Researcher: The target is a PIN domain-containing protein from the Terrabacteria group.

Target sequence: MIRAFIDASVLFAASYSSTGASREIIRQALRGNVTLVTSKLVFEETTENLSTKAPEALASLKQFLGTVPFELVRPTKRQVLQVASYTALKDAPIVAAAKRAEVDYLVSLDRHHLVSVPEVAQRSGLKIILPKELLEEIRRQTGND

Starting minibinder sequence: SLEEIARIFERVQDFIYDVFMYSYRNDREISGEAKRRFKEILRGFLALEERFEEILRRYDRRQ

The two are predicted to dock like this:
């Protein structure tokens, strides 16, 4: 089964909108077609962002926390610092968490700092993709390839 | 002792991590130049830490 790390951008988008690729990833996890991995820091940042920008969506986030069997990972200080040497500082904790969890994919909506940055993917060893790309991979693995 | 030096590396790592967390939490307030200089210091520390770990591995093989 695909193990995919989702960051705060994806969890925010999934909470904010009942449509779109990020929400569909949540539905796929509930169907048992993907294992979602994340960290306590991602939940905290998503909660803070929703509280400020879209408090009405907090109910959806709480529902996901109660129903989706998230795998939680916490990288060590050393792991975060090692990653910080080659990422934007703000991205180091999520890249370190995904790397420690040995996920198949790191999923993010951050095209500027993560998805379209080959150095981060190369140095971390992570496949960093958009939510819609994860859905395509889930369809491929649950159907005929 | 090598154990005392290792504990000093841990304390330095903890300090660097605290500086990192400050930069992380205050990302918009920290200049790009300051972030770049922090990353230079971070890379230097990681390189030094790796060399010390190599010394420890050689010492352990001799024990």
């Amino acid at each position: 089964m695909i193990r995919a790390f989702i960051d705060a951008s994806v969890l925010f988008a999934a909470s904010y909108s009942s449509t779109g690729a990020s929400r569909e990833i949540i539905r796929q996890a509930l169907r048992g077609n993907v294992t979602l991995v994340t960290s306590k820091l991602v939940f905290e940042e998503t909660t803070e962002n929703l509280s400020t920008k879209a408090p009405e969506a907090l109910a959806s986030l709480k529902q996901f926390l109660g129903t989706v069997p998230f795998e939680l990972v916490r990288p060590t200080k050393r792991q975060v610092l090692q990653v910080a040497s080659y990422t934007a500082l703000k991205d180091a904790p999520i890249v370190a968490a995904a790397k420690r969890a040995e996920v198949d994919y790191l999923v993010s909506l951050d095209r500027h700092h993560l998805v379209s940055v080959p150095e981060v993917a190369q140095r971390s060893g992570l496949k960093i993709i958009l939510p819609k790309e994860l859905l395509e991979e889930i369809r491929r693995q649950t159907g005929n390839d | 002792s090598l154990e005392e030096i290792a504990r000093i590396f841990e304390r330095v790592q903890d300090f660097i991590y605290d500086v990192f967390m400050y930069s992380y939490r205050n990302d918009r307030e920290i200049s790009g130049e300051a972030k770049r200089r922090f990353k230079e210091i971070l890379r230097g520390f990681l390189a030094l830490e790796e060399r010390f770990e190599e010394i420890l591995r050689r010492y352990d093989r001799r024990q």

Modeller: All structures and outcomes here are computed, not measured, with each effect judged at the predicted interface.

Researcher: What does I to L at position 16, in the binder's first helix, do?

Modeller: This mutant is predicted to bind more tightly and becomes the parent. Both side chains lie against target L81, so the contacts don't explain the gain. Leucine branches farther from the backbone than isoleucine and generally suits a helix better, which may contribute.

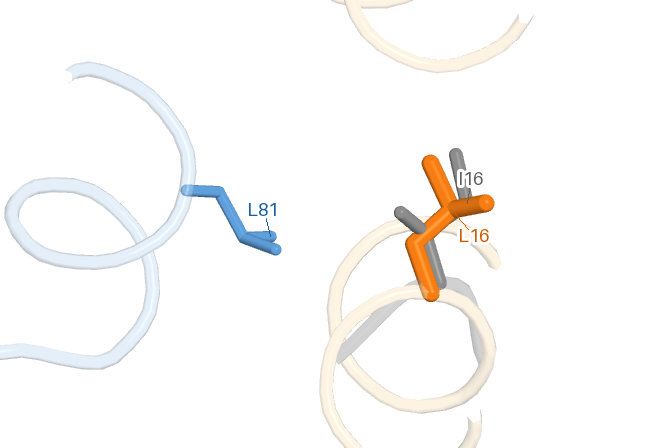
I to L at position 16 beside target L81, with the old side chain gray, the new one orange and target residues blue. Dashes in these pictures mark polar contacts in a single prediction; only those that persist from model to model count as bonds in the text.

Researcher: And S to I at position 23, along the same helix?

Modeller: Computed binding goes up, so this replacement is carried forward too. The small, polar serine only grazes target L89, whereas isoleucine rests firmly against it. Covering more of that hydrophobic side chain probably outweighs two losses elsewhere: binder L16 no longer meets target L81, and binder E49 stops packing against target R78, though it keeps their salt bridge.

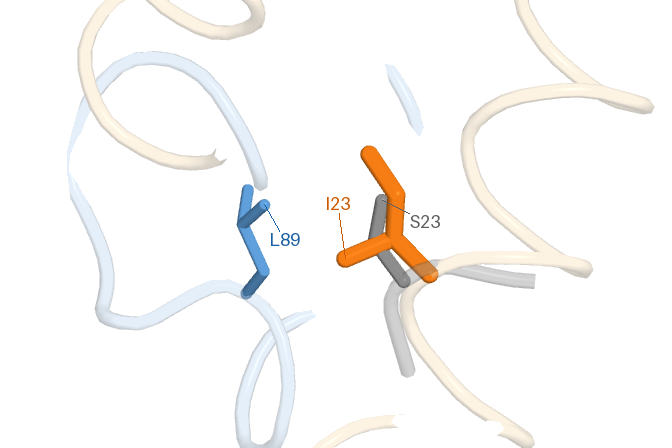
S to I at position 23, with target L89.

Researcher: What about E to R at position 53, in the second helix?

Modeller: Predicted binding is about the same, and the parent stays. Glutamate forms a salt bridge with target R78, and arginine puts a like charge there instead. That would ordinarily be unfavorable, so this pairing seems to contribute little.

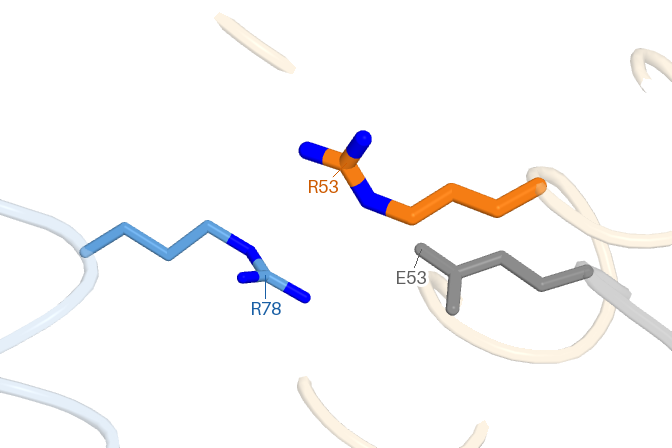
E to R at position 53, with target R78.

Researcher: How does D to N at position 27, on the first helix, fare?

Modeller: The predicted effect is neutral, and it isn't kept. Aspartate only brushes target K90, and the uncharged asparagine has no lasting target contact, so there seems little to lose. Binder L16 regains its contact with target L81 without evident benefit.

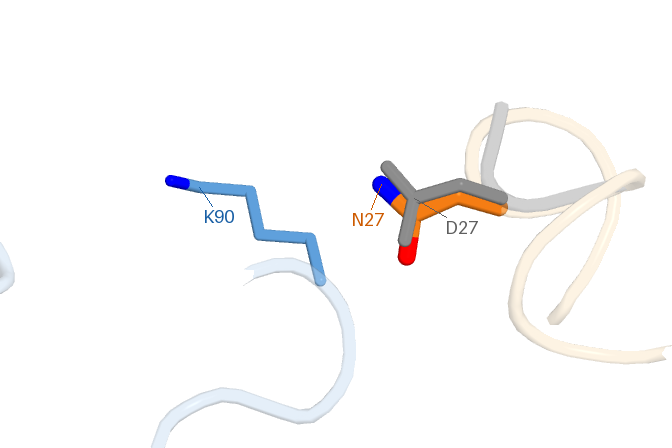
D to N at position 27, with target K90.

Researcher: Suppose the second helix takes both A to P at position 47 and E to Q at position 49.

Modeller: Computed binding hardly moves, leaving the parent in place. Neither residue at 47 holds a contact with the target. Glutamine at 49 trades the salt bridge with target R78 for simple packing, and binder L46 picks up target L81. Proline usually strains a helix, so an unchanged interface is no assurance about the binder's stability.

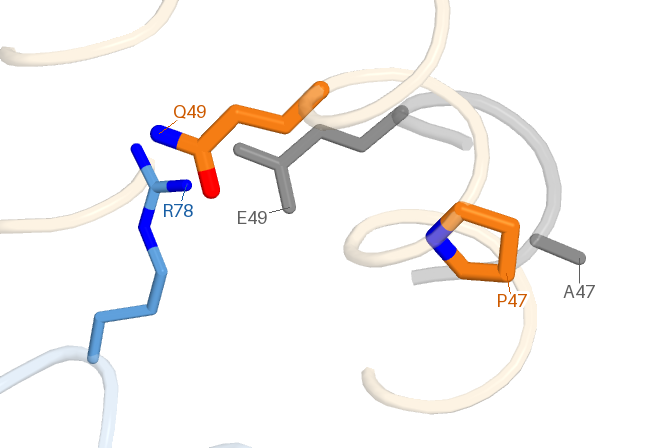
A to P at position 47 and E to Q at position 49, with target R78.

Researcher: What happens with E to D at position 53?

Modeller: This mutant is predicted to bind about as well as the parent and isn't adopted. Aspartate is a carbon shorter but has the same charge and still forms the salt bridge with target R78.

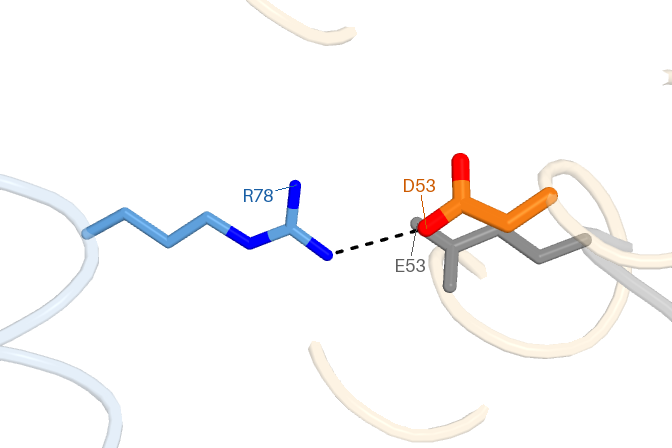
E to D at position 53, with target R78.

Researcher: And A to G at position 6, early in the first helix?

Modeller: There is no appreciable predicted effect, so alanine stays. Neither residue makes steady contact with the target, which probably explains the indifference. Binder L16 again settles against target L81.

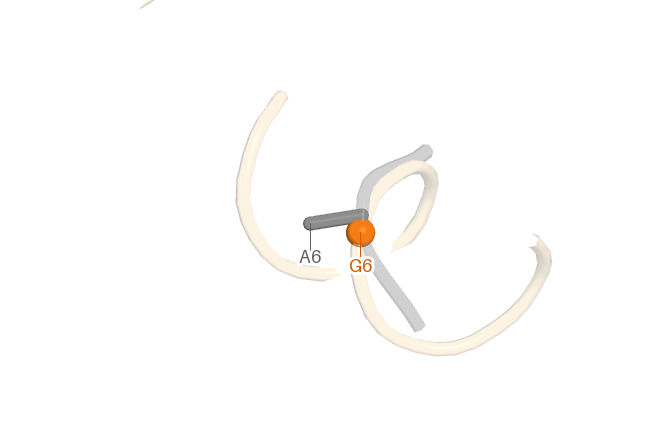
A to G at position 6, with no target residue near enough to be drawn.

Researcher: What comes of L to E at position 42 together with E to D at position 49, both in the second helix?

Modeller: Computed binding goes down, and the pair is dropped. Leucine at 42 sits against target L81, A84 and S85. Glutamate keeps the last two and hydrogen bonds to the S85 backbone, but loses L81, as do binder Y17 and F20. Aspartate at 49 retains the salt bridge with target R78, while binder E53 loses its own. A charge in a hydrophobic cluster is a plausible cause, though this mutant can't separate the two replacements.

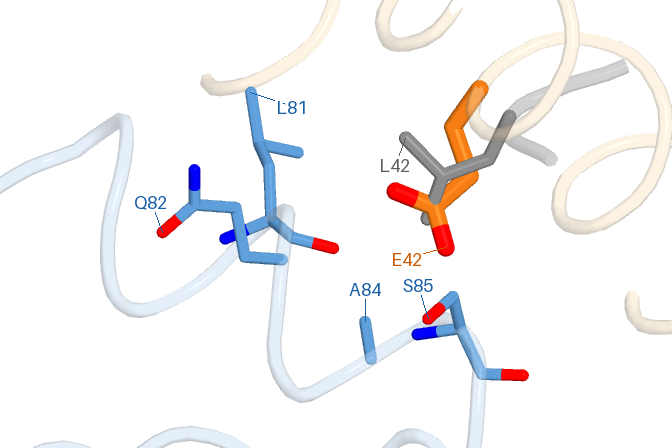
L to E at position 42, with target L81, Q82, A84 and S85.

Researcher: What about L to A at position 42 alone?

Modeller: It is predicted to bind more weakly, so leucine stays. Alanine makes none of leucine's contacts with target L81, A84 and S85. Binder F20 also loses target L81, although binder L16 and F38 now touch it. A methyl group is apparently too small to fill this space.

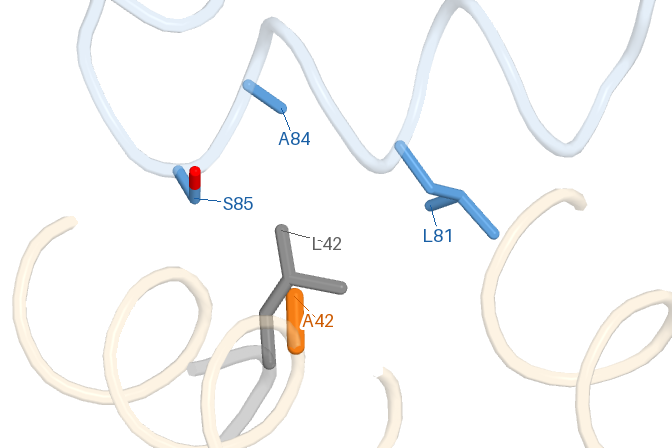
L to A at position 42, with target L81, A84 and S85.

Researcher: How about F to A at position 20, in the first helix, combined with E to D at position 53?

Modeller: The predicted effect is strongly negative, and neither is kept. The phenylalanine ring nestles among target V80, L81, A84, L89, A92 and P93, while alanine scarcely reaches L81. Aspartate at 53 keeps its salt bridge with target R78 and is neutral alone, which points to the missing ring. New contacts from binder L16, M21 and D27 to target L81, P93 and K90, respectively, don't compensate.

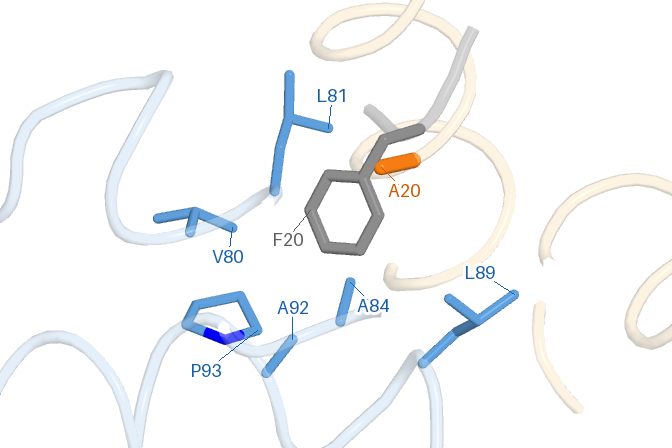
F to A at position 20, with target V80, L81, A84, L89, A92 and P93.

Researcher: What does K to M at position 35, in the second helix, do?

Modeller: Computed binding goes down, so lysine remains. Both residues lie against target L89, which might seem a good partner for methionine. Binder R43 stops packing on target S85, but binder L16 gains target L81, and binder Q13 and E49 gain a backbone hydrogen bond and packing, respectively, with target R78. These mixed shifts don't clearly account for the result.

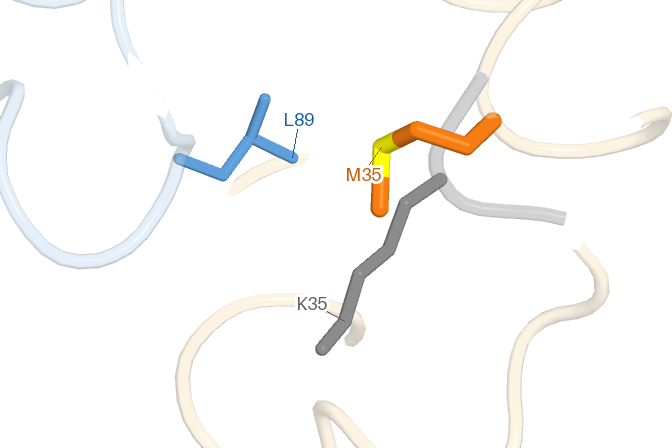
K to M at position 35, with target L89.

Researcher: And L to E at position 42 by itself?

Modeller: This mutant is predicted to bind much more weakly and is set aside. Glutamate reaches the same target residues as leucine, L81, A84 and S85, and adds a hydrogen bond to the S85 backbone. Yet binder Y17 and F20 both lose target L81, while binder L16 gains it. Burying a charge and disturbing the aromatic packing probably cost more than the bond repays. The contacts don't show why the drop is milder when aspartate is also present at 49.

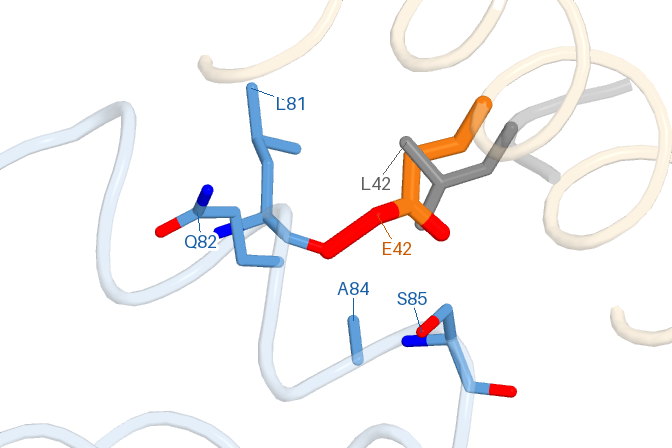
L to E at position 42, with target L81, Q82, A84 and S85.

Researcher: What about F to G at position 20?

Modeller: Computed binding falls steeply, and the parent stands. Glycine keeps none of the ring's contacts with the target's hydrophobic patch. Binder Y24 also loses target P93 and binder L42 loses target S85, with only binder L16 gaining a contact, to target L81. Taken with the alanine mutant, this suggests that the ring anchors the interface.

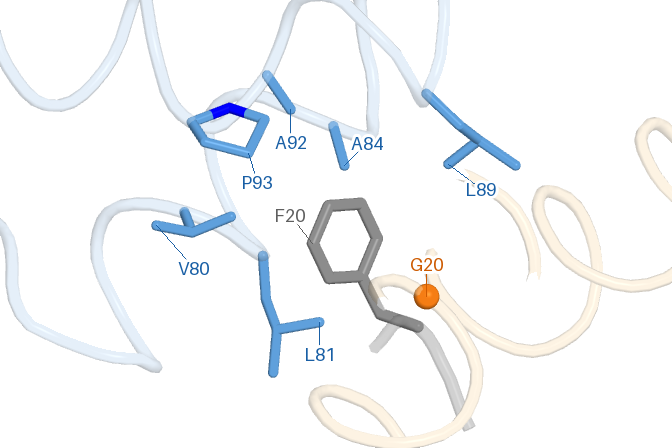
F to G at position 20, with target V80, L81, A84, L89, A92 and P93.

Researcher: Suppose we pair L to K at position 42 with R to K at position 43.

Modeller: The predicted effect is large and negative, so both are discarded. Lysine at 42 still lies against target L81 and A84, and hydrogen bonds to the L81 backbone and to S85, but binder F20 loses both L81 and A84. At 43, arginine's packing and backbone hydrogen bond with target S85 disappear. Either replacement could contribute, although the pattern fits a dislike of charge at 42.

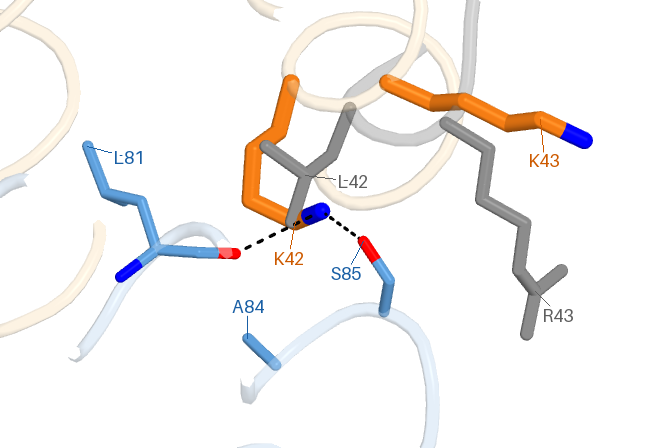
L to K at position 42 and R to K at position 43, with target L81, A84 and S85.

Researcher: How does Y to R at position 17, in the first helix, fare?

Modeller: It is predicted to bind far more weakly, and tyrosine stays. The ring spans target K77, V80 and L81, whereas arginine touches only K77. The likely costs are uncovering two hydrophobic residues and bringing a positive charge beside a lysine.

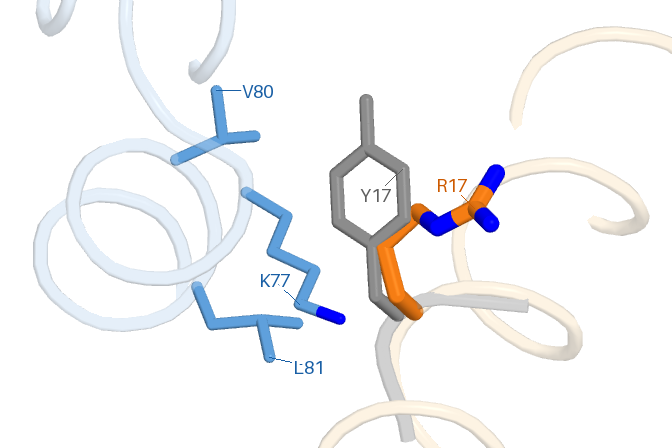
Y to R at position 17, with target K77, V80 and L81.

Researcher: What about K to Q at position 39 with E to Q at position 49, both in the second helix?

Modeller: Computed binding goes up, and this mutant becomes the parent. Like lysine, glutamine at 39 lies against target L89 and hydrogen bonds to the backbone of T87, in a target loop. It also adds a bond to the backbone of target A84. Glutamine at 49 gives up the salt bridge with target R78 and only skims that residue. An amide bridging two backbone sites is a plausible benefit, but neither replacement appears alone, so the credit belongs to the pair.

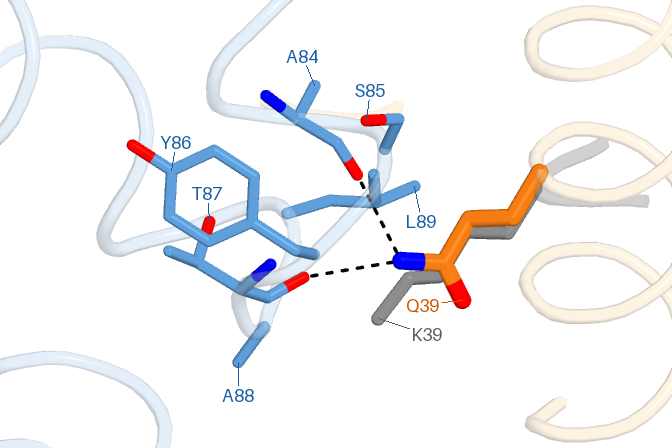
K to Q at position 39, with target A84, S85, Y86, T87, A88 and L89.

Researcher: And L to W at position 42?

Modeller: The predicted effect is sharply negative, so it isn't carried forward. Tryptophan keeps target L81 and A84, loses S85 and reaches L89, which binder F38 no longer touches. The large ring may crowd its neighbors. Given the smaller and charged residues too, this site seems to need both leucine's size and its hydrophobic character.

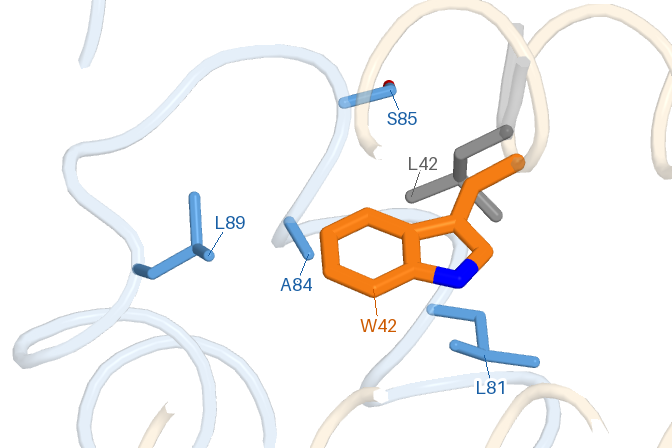
L to W at position 42, with target L81, A84, S85 and L89.

Researcher: What does E to D at position 53 do on this parent?

Modeller: Computed binding is essentially level, and glutamate stays. Either acid pairs with target R78, so even without an acid at binder position 49, length here seems unimportant.

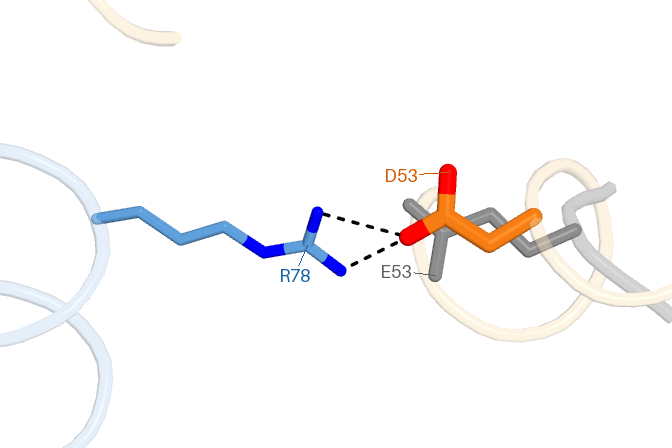
E to D at position 53, with target R78.

Researcher: And Y to F at position 24, in the first helix?

Modeller: Predicted binding is much the same, and the parent keeps tyrosine. Phenylalanine preserves the packing against target L41, K90 and P93 but loses contact with target E45, including the hydrogen bond. The hydroxyl therefore appears dispensable.

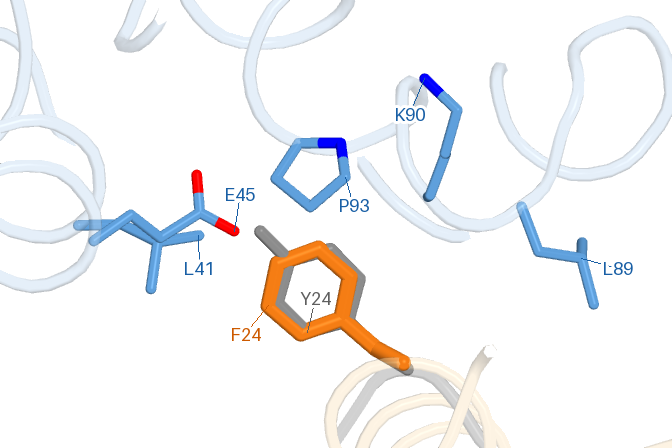
Y to F at position 24, with target L41, E45, L89, K90 and P93.

Researcher: Which design is best overall?

Modeller: The current parent, which carries I to L at position 16, S to I at position 23, K to Q at position 39 and E to Q at position 49. It is predicted to bind far more tightly than the starting design, with a confidently modelled interface.

Final sequence: SLEEIARIFERVQDFLYDVFMYIYRNDREISGEAKRRFQEILRGFLALQERFEEILRRYDRRQ

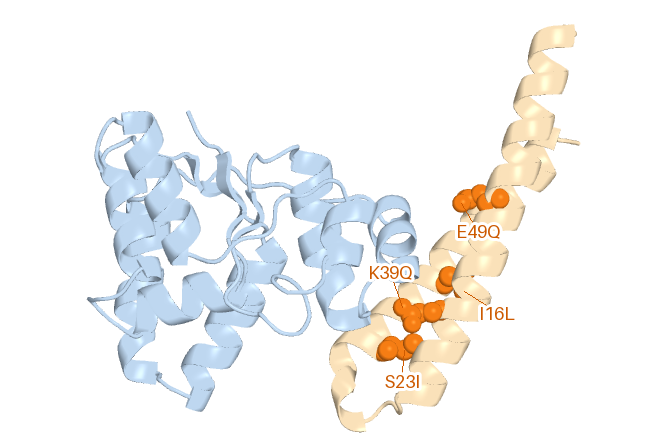
The whole final complex, with the target pale blue, the binder pale orange and side chains that differ from the start as orange spheres.

Researcher: What does this target want from a binder?

Modeller: The predictions favor close hydrophobic coverage of target V80, L81, A84, L89, A92 and P93. On the binder, that means aromatic rings at 17 and 20, leucine at 42, and isoleucine at 23 to reach target L89. Either tyrosine or phenylalanine serves at 24. Leucine is preferred to isoleucine at 16, and lysine to methionine at 35, for reasons the contacts leave open. Glutamine at 39, bonded to the target backbone, is favored in combination with glutamine at 49.

Salt bridges to target R78 appear to matter little, and binder positions 6, 27 and 53 tolerate the replacements tried. The predictions argue against shrinking binder position 20, putting arginine at 17, or making 42 smaller, bulkier or charged, even when the new side chain adds a hydrogen bond.